Researcher: The target is a DUF4911 domain-containing protein from the Bacteroidota/Chlorobiota group.

Target sequence: MTDQPEYEYSPLTRTLTEGGRSIEVYIFREKGAKTWFLEVVDDHDHSSVWEESFTSDAQALGMVQRIIREEGFVAFLGPGPDDEEEVTK

Starting binder: PPFSPRSYRMSVRYSPDMSVEEIRAAGRRQLEELQRELAEELSPEEAREIAERFRILVDHIIQRRQ

Structure prediction before any mutation:
Amino acid sequence: MTDQPEYEYSPLTRTLTEGGRSIEVYIFREKGAKTWFLEVVDDHDHSSVWEESFTSDAQALGMVQRIIREEGFVAFLGPGPDDEEEVTK
Amino acid sequence: PPFSPRSYRMSVRYSPDMSVEEIRAAGRRQLEELQRELAEELSPEEAREIAERFRILVDHIIQRRQ
């Protein structure tokens, strides 16, 4: 009797590429939900997640675009040299 | 409130050879660290809401790898 939640992706879900690196921007929600979750995954499987949900999928994408503009594409490419050792393995 | 859990971003790093259980464990560690950092600011209800949202996010990570 256990059900898995059904998820749906926003049509704004996409891959962004810069300087030979890429990130995948996942904007998704449980089916029937009113708000969207955001996960960004770089090309080395580093995942950035926001614990908040967004009122609209456009706001979620806008957050990613703003971070790229203000901090650079590198903002999604890892937590930093010290954090890589801590998470893997 | 001086801090809103809704605006907090967390980073989870995992490698392609991590199992589902290893991914869930990494997500639990990140959640526990966030809750510890915010312990004086979170009500029990807020802590449960953050935990539920992290569960959804970790489930999505696992599902998208399939």

Modeller: Every structure and outcome here is computed, and none is measured.

Researcher: What does Arg53Asn do in the binder's second helix?

Modeller: Predicted affinity rises, and this becomes the working design. Asparagine keeps arginine's contact with target Phe37 and its hydrogen bond to the target Glu51 backbone, but gives up the Glu51 salt bridge. Binder His60 gains a backbone hydrogen bond to target Tyr7, while binder Met10 loses one to target Val49. These exchanges don't clearly explain the gain.

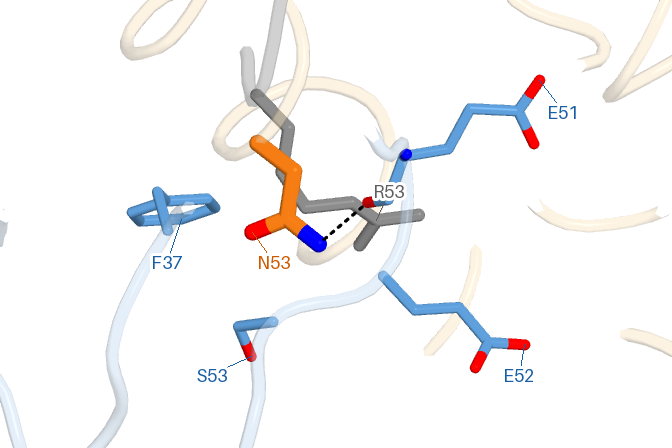
Arg53Asn near target Phe37 and Glu51, with the old side chain gray, the new one orange and target residues blue. Only one of the repeated predictions is pictured each time, with dashes for its possible hydrogen bonds; the text counts only contacts that most of the models share.

Researcher: And His60Arg, further along that helix?

Modeller: It is predicted to weaken binding, so histidine stays. Histidine nestles among target Tyr7, Tyr9, Tyr26 and Phe28 and hydrogen-bonds to Tyr9 and Glu39. Arginine loses Tyr26 and Glu39, suggesting that a compact polar ring fits this aromatic patch better.

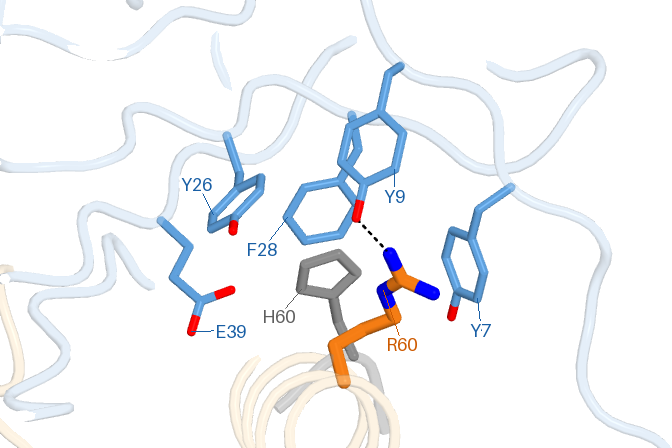
His60Arg among target Tyr7, Tyr9, Tyr26, Phe28 and Glu39.

Researcher: What about Asn53Leu with Gln63Ile?

Modeller: Predicted affinity is lower, and neither is kept. Leucine touches target Phe37, Glu51 and Glu52, but its side chain cannot hydrogen-bond to the Glu51 backbone. Isoleucine meets target Tyr7, as glutamine does. The missing bond may matter, though either mutation could be responsible.

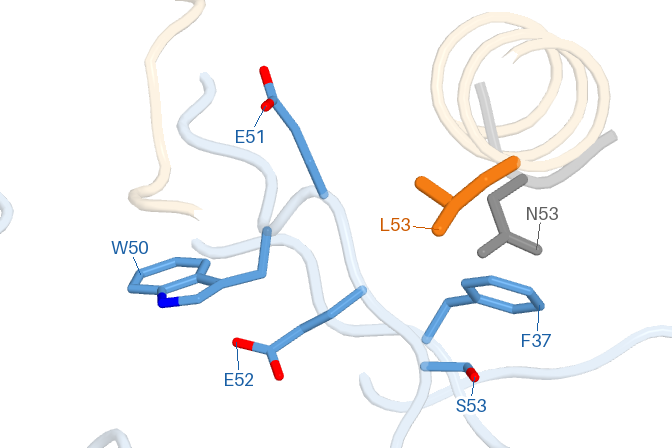
Asn53Leu beside target Phe37, Glu51 and Glu52.

Researcher: How does Leu34Met, in the first helix, fare with Gln63Arg?

Modeller: The pair is predicted to impair binding and is dropped. Methionine makes fuller contact with target Glu51, but position 63 trades target Tyr7 for Gln4. Binder Arg64 also loses its salt bridge to target Asp45, which may contribute.

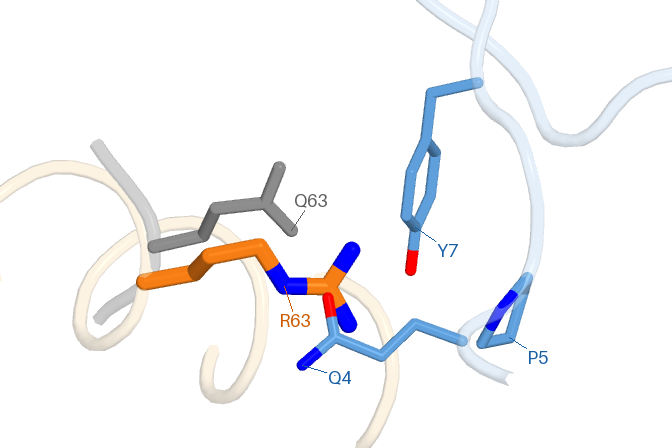
Gln63Arg near target Gln4, Pro5 and Tyr7.

Researcher: What of Pro5Ala and Tyr8Phe in the binder's opening loop?

Modeller: Predicted affinity hardly moves, so the working design stands. Neither residue at position 5 makes lasting target contact, and the ring at position 8 exchanges target Met63 for Glu51 and Glu52.

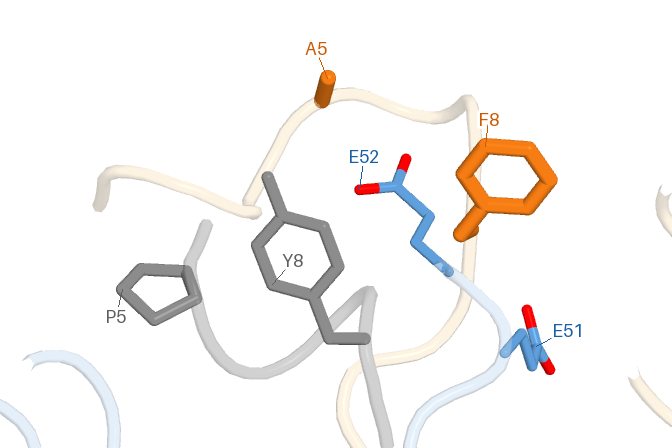
Tyr8Phe and Pro5Ala with target Glu51 and Glu52, the old binder overlaid on the new pose.

Researcher: And Pro16Ile with Glu52Lys?

Modeller: Predicted affinity falls, and both are discarded. Lysine removes a like-charge pairing with target Glu30 but finds no steady partner. Proline rests against target Asp45 and His46, whereas isoleucine only grazes Asp45. Losing that loop's fit may outweigh any electrostatic relief.

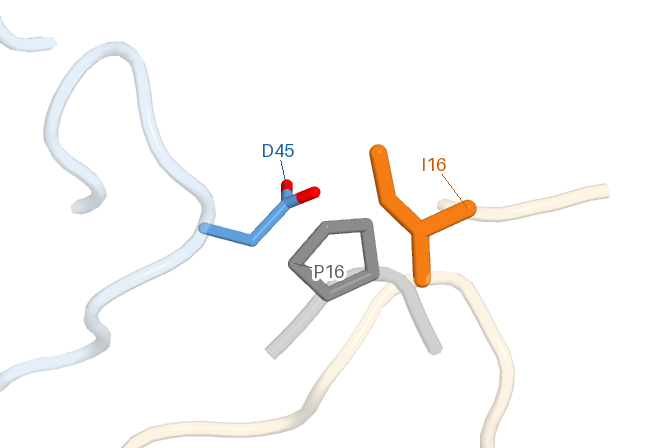
Pro16Ile near target Asp45, with the old binder overlaid on the new pose.

Researcher: What does Tyr8Asn do alone?

Modeller: It leaves predicted affinity about the same and is not adopted. The small polar side chain gives up target Met63 and merely brushes Trp50 and Glu52, so tyrosine apparently contributes little here.

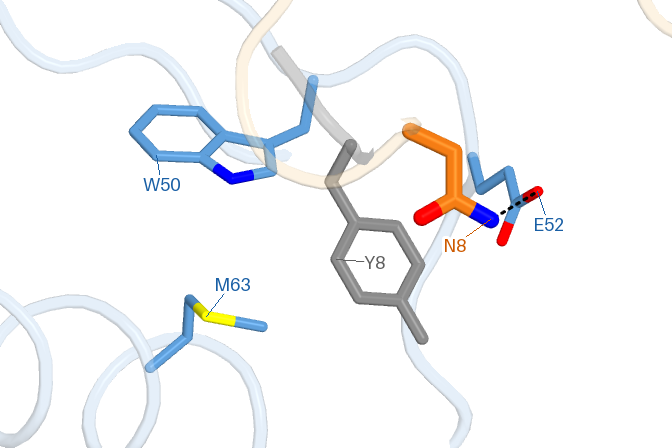
Tyr8Asn with target Trp50, Glu52 and Met63.

Researcher: How about Leu57Tyr and Ile61Met on the second helix?

Modeller: This design is predicted to bind more weakly and is set aside. Leucine touches target Phe37 and Val49. Tyrosine reaches further, hydrogen-bonding to the backbones of target Leu38 and Trp50, while position 61 moves from target Val49 to Glu39. However, the binder shifts and its Tyr14 loses backbone pairing with target Ser47. The extra bulk may be displacing it.

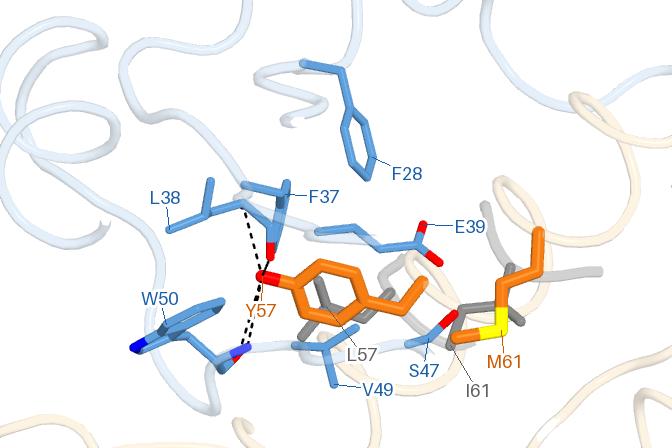
Leu57Tyr and Ile61Met near target Phe37, Leu38, Glu39, Val49 and Trp50.

Researcher: What happens with Tyr8Ile and Arg9Gln?

Modeller: Predicted binding is essentially unchanged, and neither is retained. Position 8 loses target Met63 without a steady replacement, and position 9 swaps a glancing contact with target Trp50 for one with Glu71.

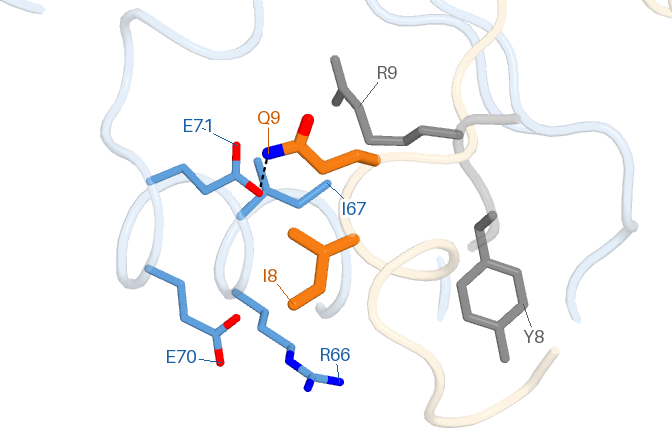
Tyr8Ile and Arg9Gln near target Ile67 and Glu71, the old binder superposed on the new pose.

Researcher: And Met10Pro with Ile50Leu?

Modeller: Together they are predicted to strengthen binding, and both enter the working design. Methionine only skims target Glu51, whereas proline lies against target Ser48 and Trp50. Position 50, previously without a steady partner, now lightly touches Glu51. Proline may stiffen the approach to the binder's strand, but its share of the gain is unknown.

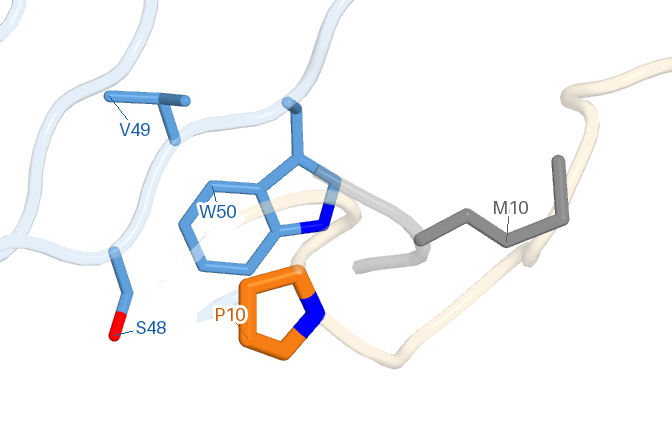
Met10Pro beside target Ser48, Val49 and Trp50, the old binder superposed on the new pose.

Researcher: What does Arg65His do near the binder's end?

Modeller: It lowers predicted affinity, so arginine remains. Arginine forms a salt bridge with target Asp45 and a hydrogen bond to its backbone. Histidine, shorter and mostly neutral, holds no lasting contact, which plausibly explains the loss.

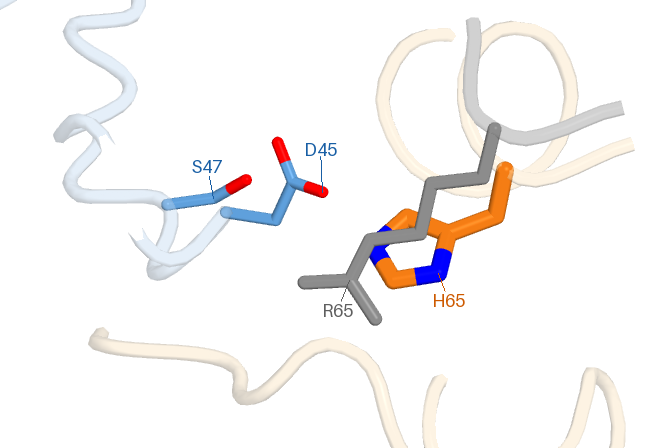
Arg65His near target Asp45 and Ser47.

Researcher: And Pro10Tyr?

Modeller: Predicted affinity falls, and proline stays. Tyrosine contacts target Glu51 instead of Ser48 and Trp50, and binder Tyr14 loses its packing with target Ser47. Proline's compact ring seems better suited to this spot.

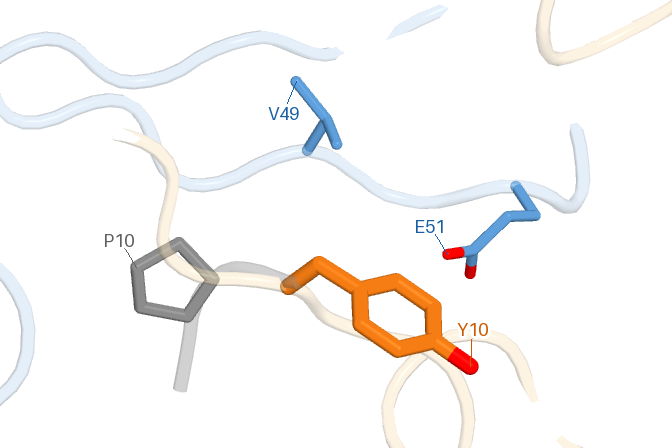
Pro10Tyr near target Val49 and Glu51, with the old binder overlaid on the new pose.

Researcher: What about Arg64Asn?

Modeller: It is predicted to impair binding severely and is rejected. Arginine lies along target Tyr26 and Val41, forms salt bridges with Glu39 and Asp45, and hydrogen-bonds to Ser47. The mutant cannot be placed reliably on the target, probably because asparagine lacks the reach and charge for that network.

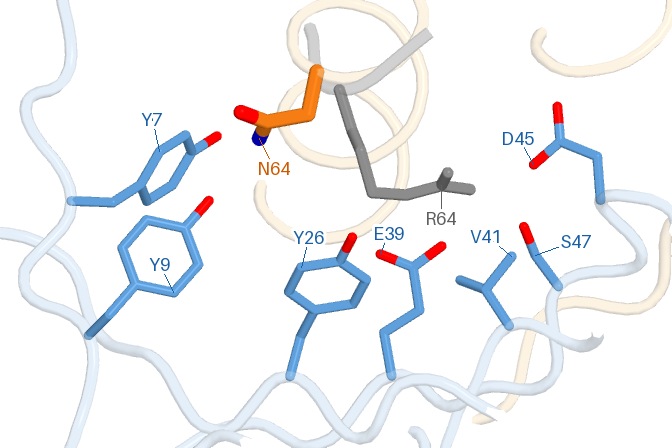
Arg64Asn laid onto the earlier design's pose, near target Tyr26, Glu39, Val41, Asp45 and Ser47.

Researcher: How does Phe3Tyr fare?

Modeller: Predicted affinity holds roughly level, so phenylalanine is kept. Tyrosine replaces a faint contact with target Glu52 by meeting Gln59 and Gly62, and binder Ser11 gains contact with target Glu51, without evident benefit.

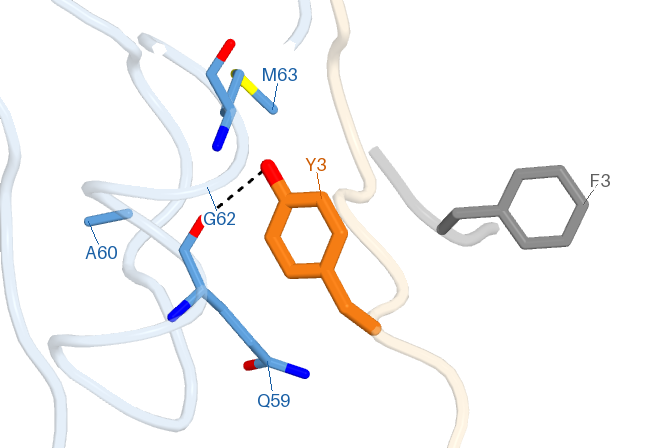
Phe3Tyr near target Gln59 and Gly62, the old binder superposed on the new pose.

Researcher: What of Tyr8Leu with Val12Ala?

Modeller: Predicted affinity is higher, making this the working design. Beforehand, tyrosine touches target Ile67 and hydrogen-bonds to Glu71. Leucine settles against Met63, Arg66 and Ile67 on the target helix and adds a backbone hydrogen bond to target Trp50. Alanine preserves valine's backbone pairing with target Val49. Leucine's nonpolar fit may help, but the two effects aren't separated.

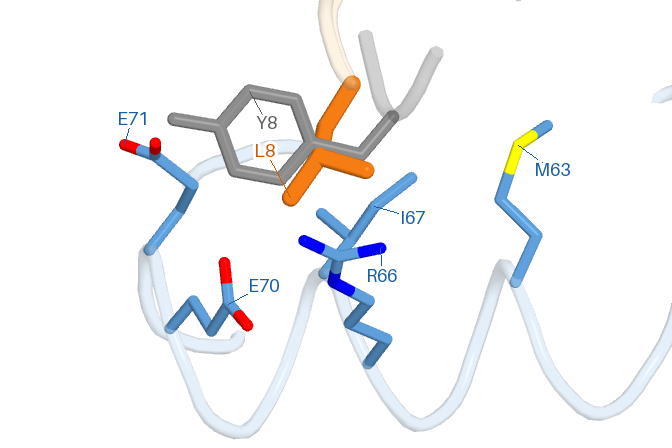
Tyr8Leu beside target Met63, Arg66, Ile67 and Glu71.

Researcher: And Ser11Ile with Asn53Arg?

Modeller: There is little change in predicted affinity, and neither carries forward. Isoleucine adds packing with target Val49 but loses serine's hydrogen bond to the target Glu51 backbone. Arginine keeps asparagine's contacts with target Phe37 and Glu51. Since this reverses an earlier favorable mutation, opposing effects might cancel.

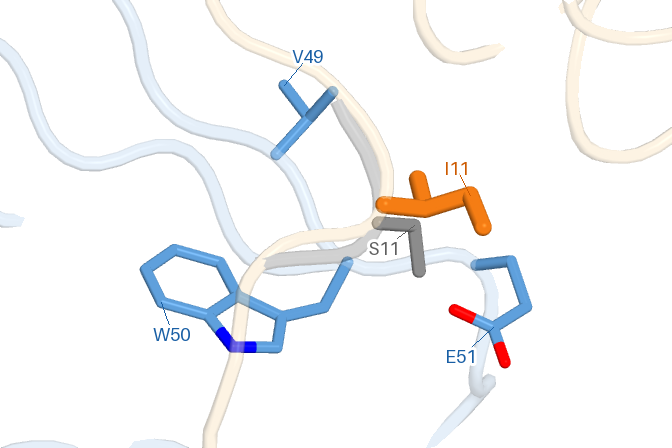
Ser11Ile beside target Val49, Trp50 and Glu51.

Researcher: What do Asn53Asp and Ile56Ala do?

Modeller: Predicted affinity falls sharply, with no dependable bound arrangement, so both are rejected. Aspartate lacks asparagine's hydrogen-bond donor and would bring negative charge near target Glu51. Alanine removes most of the side chain that meets target Glu30 and Phe37. Either could be to blame.

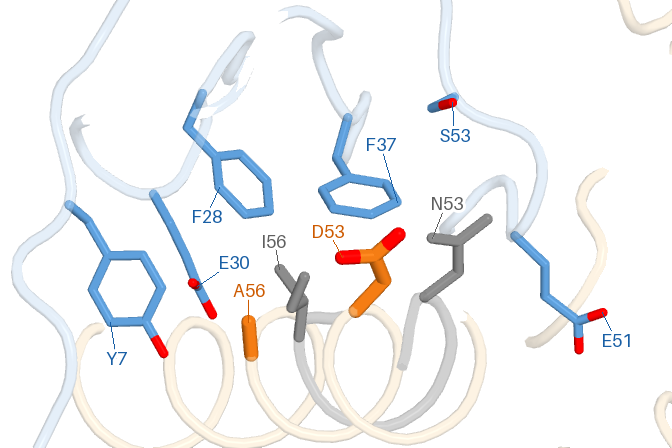
Asn53Asp and Ile56Ala with target Glu30, Phe37 and Glu51.

Researcher: And Ser11Val?

Modeller: It is predicted to improve binding and joins the working design. Valine loses serine's hydrogen bond to the target Glu51 backbone, but keeps the backbone pairing with Val49 and now leans on Val49 as well as Trp50 and Glu51. Binder Arg64 also gains packing with target Glu39. Valine's nonpolar surface and preference for strands probably suit this position.

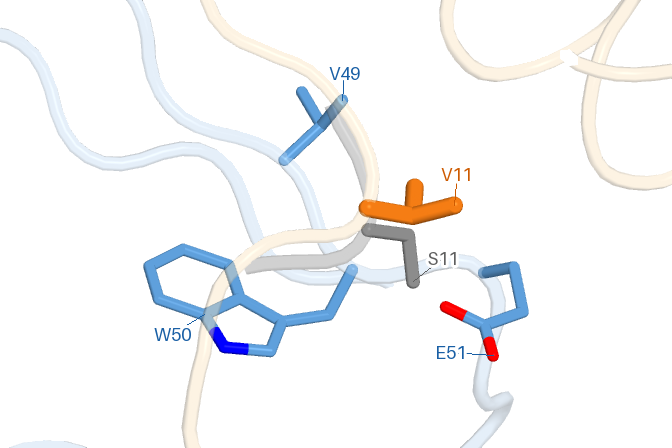
Ser11Val beside target Val49, Trp50 and Glu51.

Researcher: Which design is best overall?

Modeller: The one carrying Tyr8Leu, Met10Pro, Ser11Val, Val12Ala, Ile50Leu and Arg53Asn, whose predicted affinity is far higher than the starting binder's.

Its sequence is: PPFSPRSLRPVARYSPDMSVEEIRAAGRRQLEELQRELAEELSPEEARELAENFRILVDHIIQRRQ

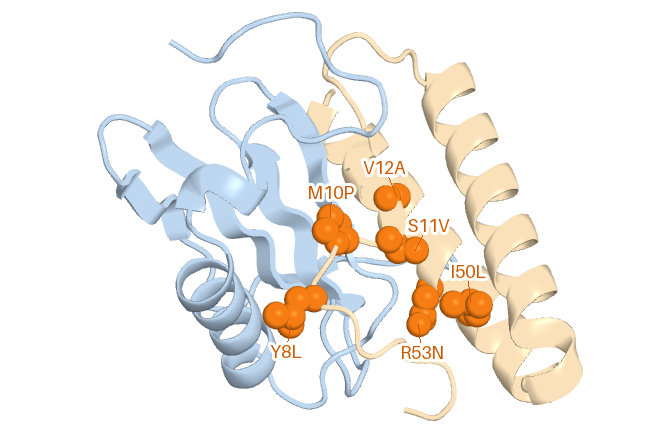
The final complex, with the target pale blue, the binder pale orange and side chains that differ from the start as orange spheres.

Researcher: What does this target want from a binder?

Modeller: The predictions favor a strand and a helix working together. Binder positions 11, 12 and 14 pair their backbones with target Val49 and Ser47, with valine preferred to serine at 11. Leading into that strand, they favor proline at 10 against target Trp50, and leucine at 8 against the target helix, though its gain comes jointly with alanine at 12.

On the binder's helix, they favor asparagine at 53 for the target Glu51 backbone, medium aliphatic side chains at 56, 57 and 61 over target Phe37 and Val49, and histidine at 60 in the aromatic patch. Arginines suit 64 and 65, near the target's acidic residues and Ser47. They argue against shortening those arginines, placing tyrosine at 10, combining tyrosine at 57 with methionine at 61, or pairing an acid at 53 with a trimmed side chain at 56.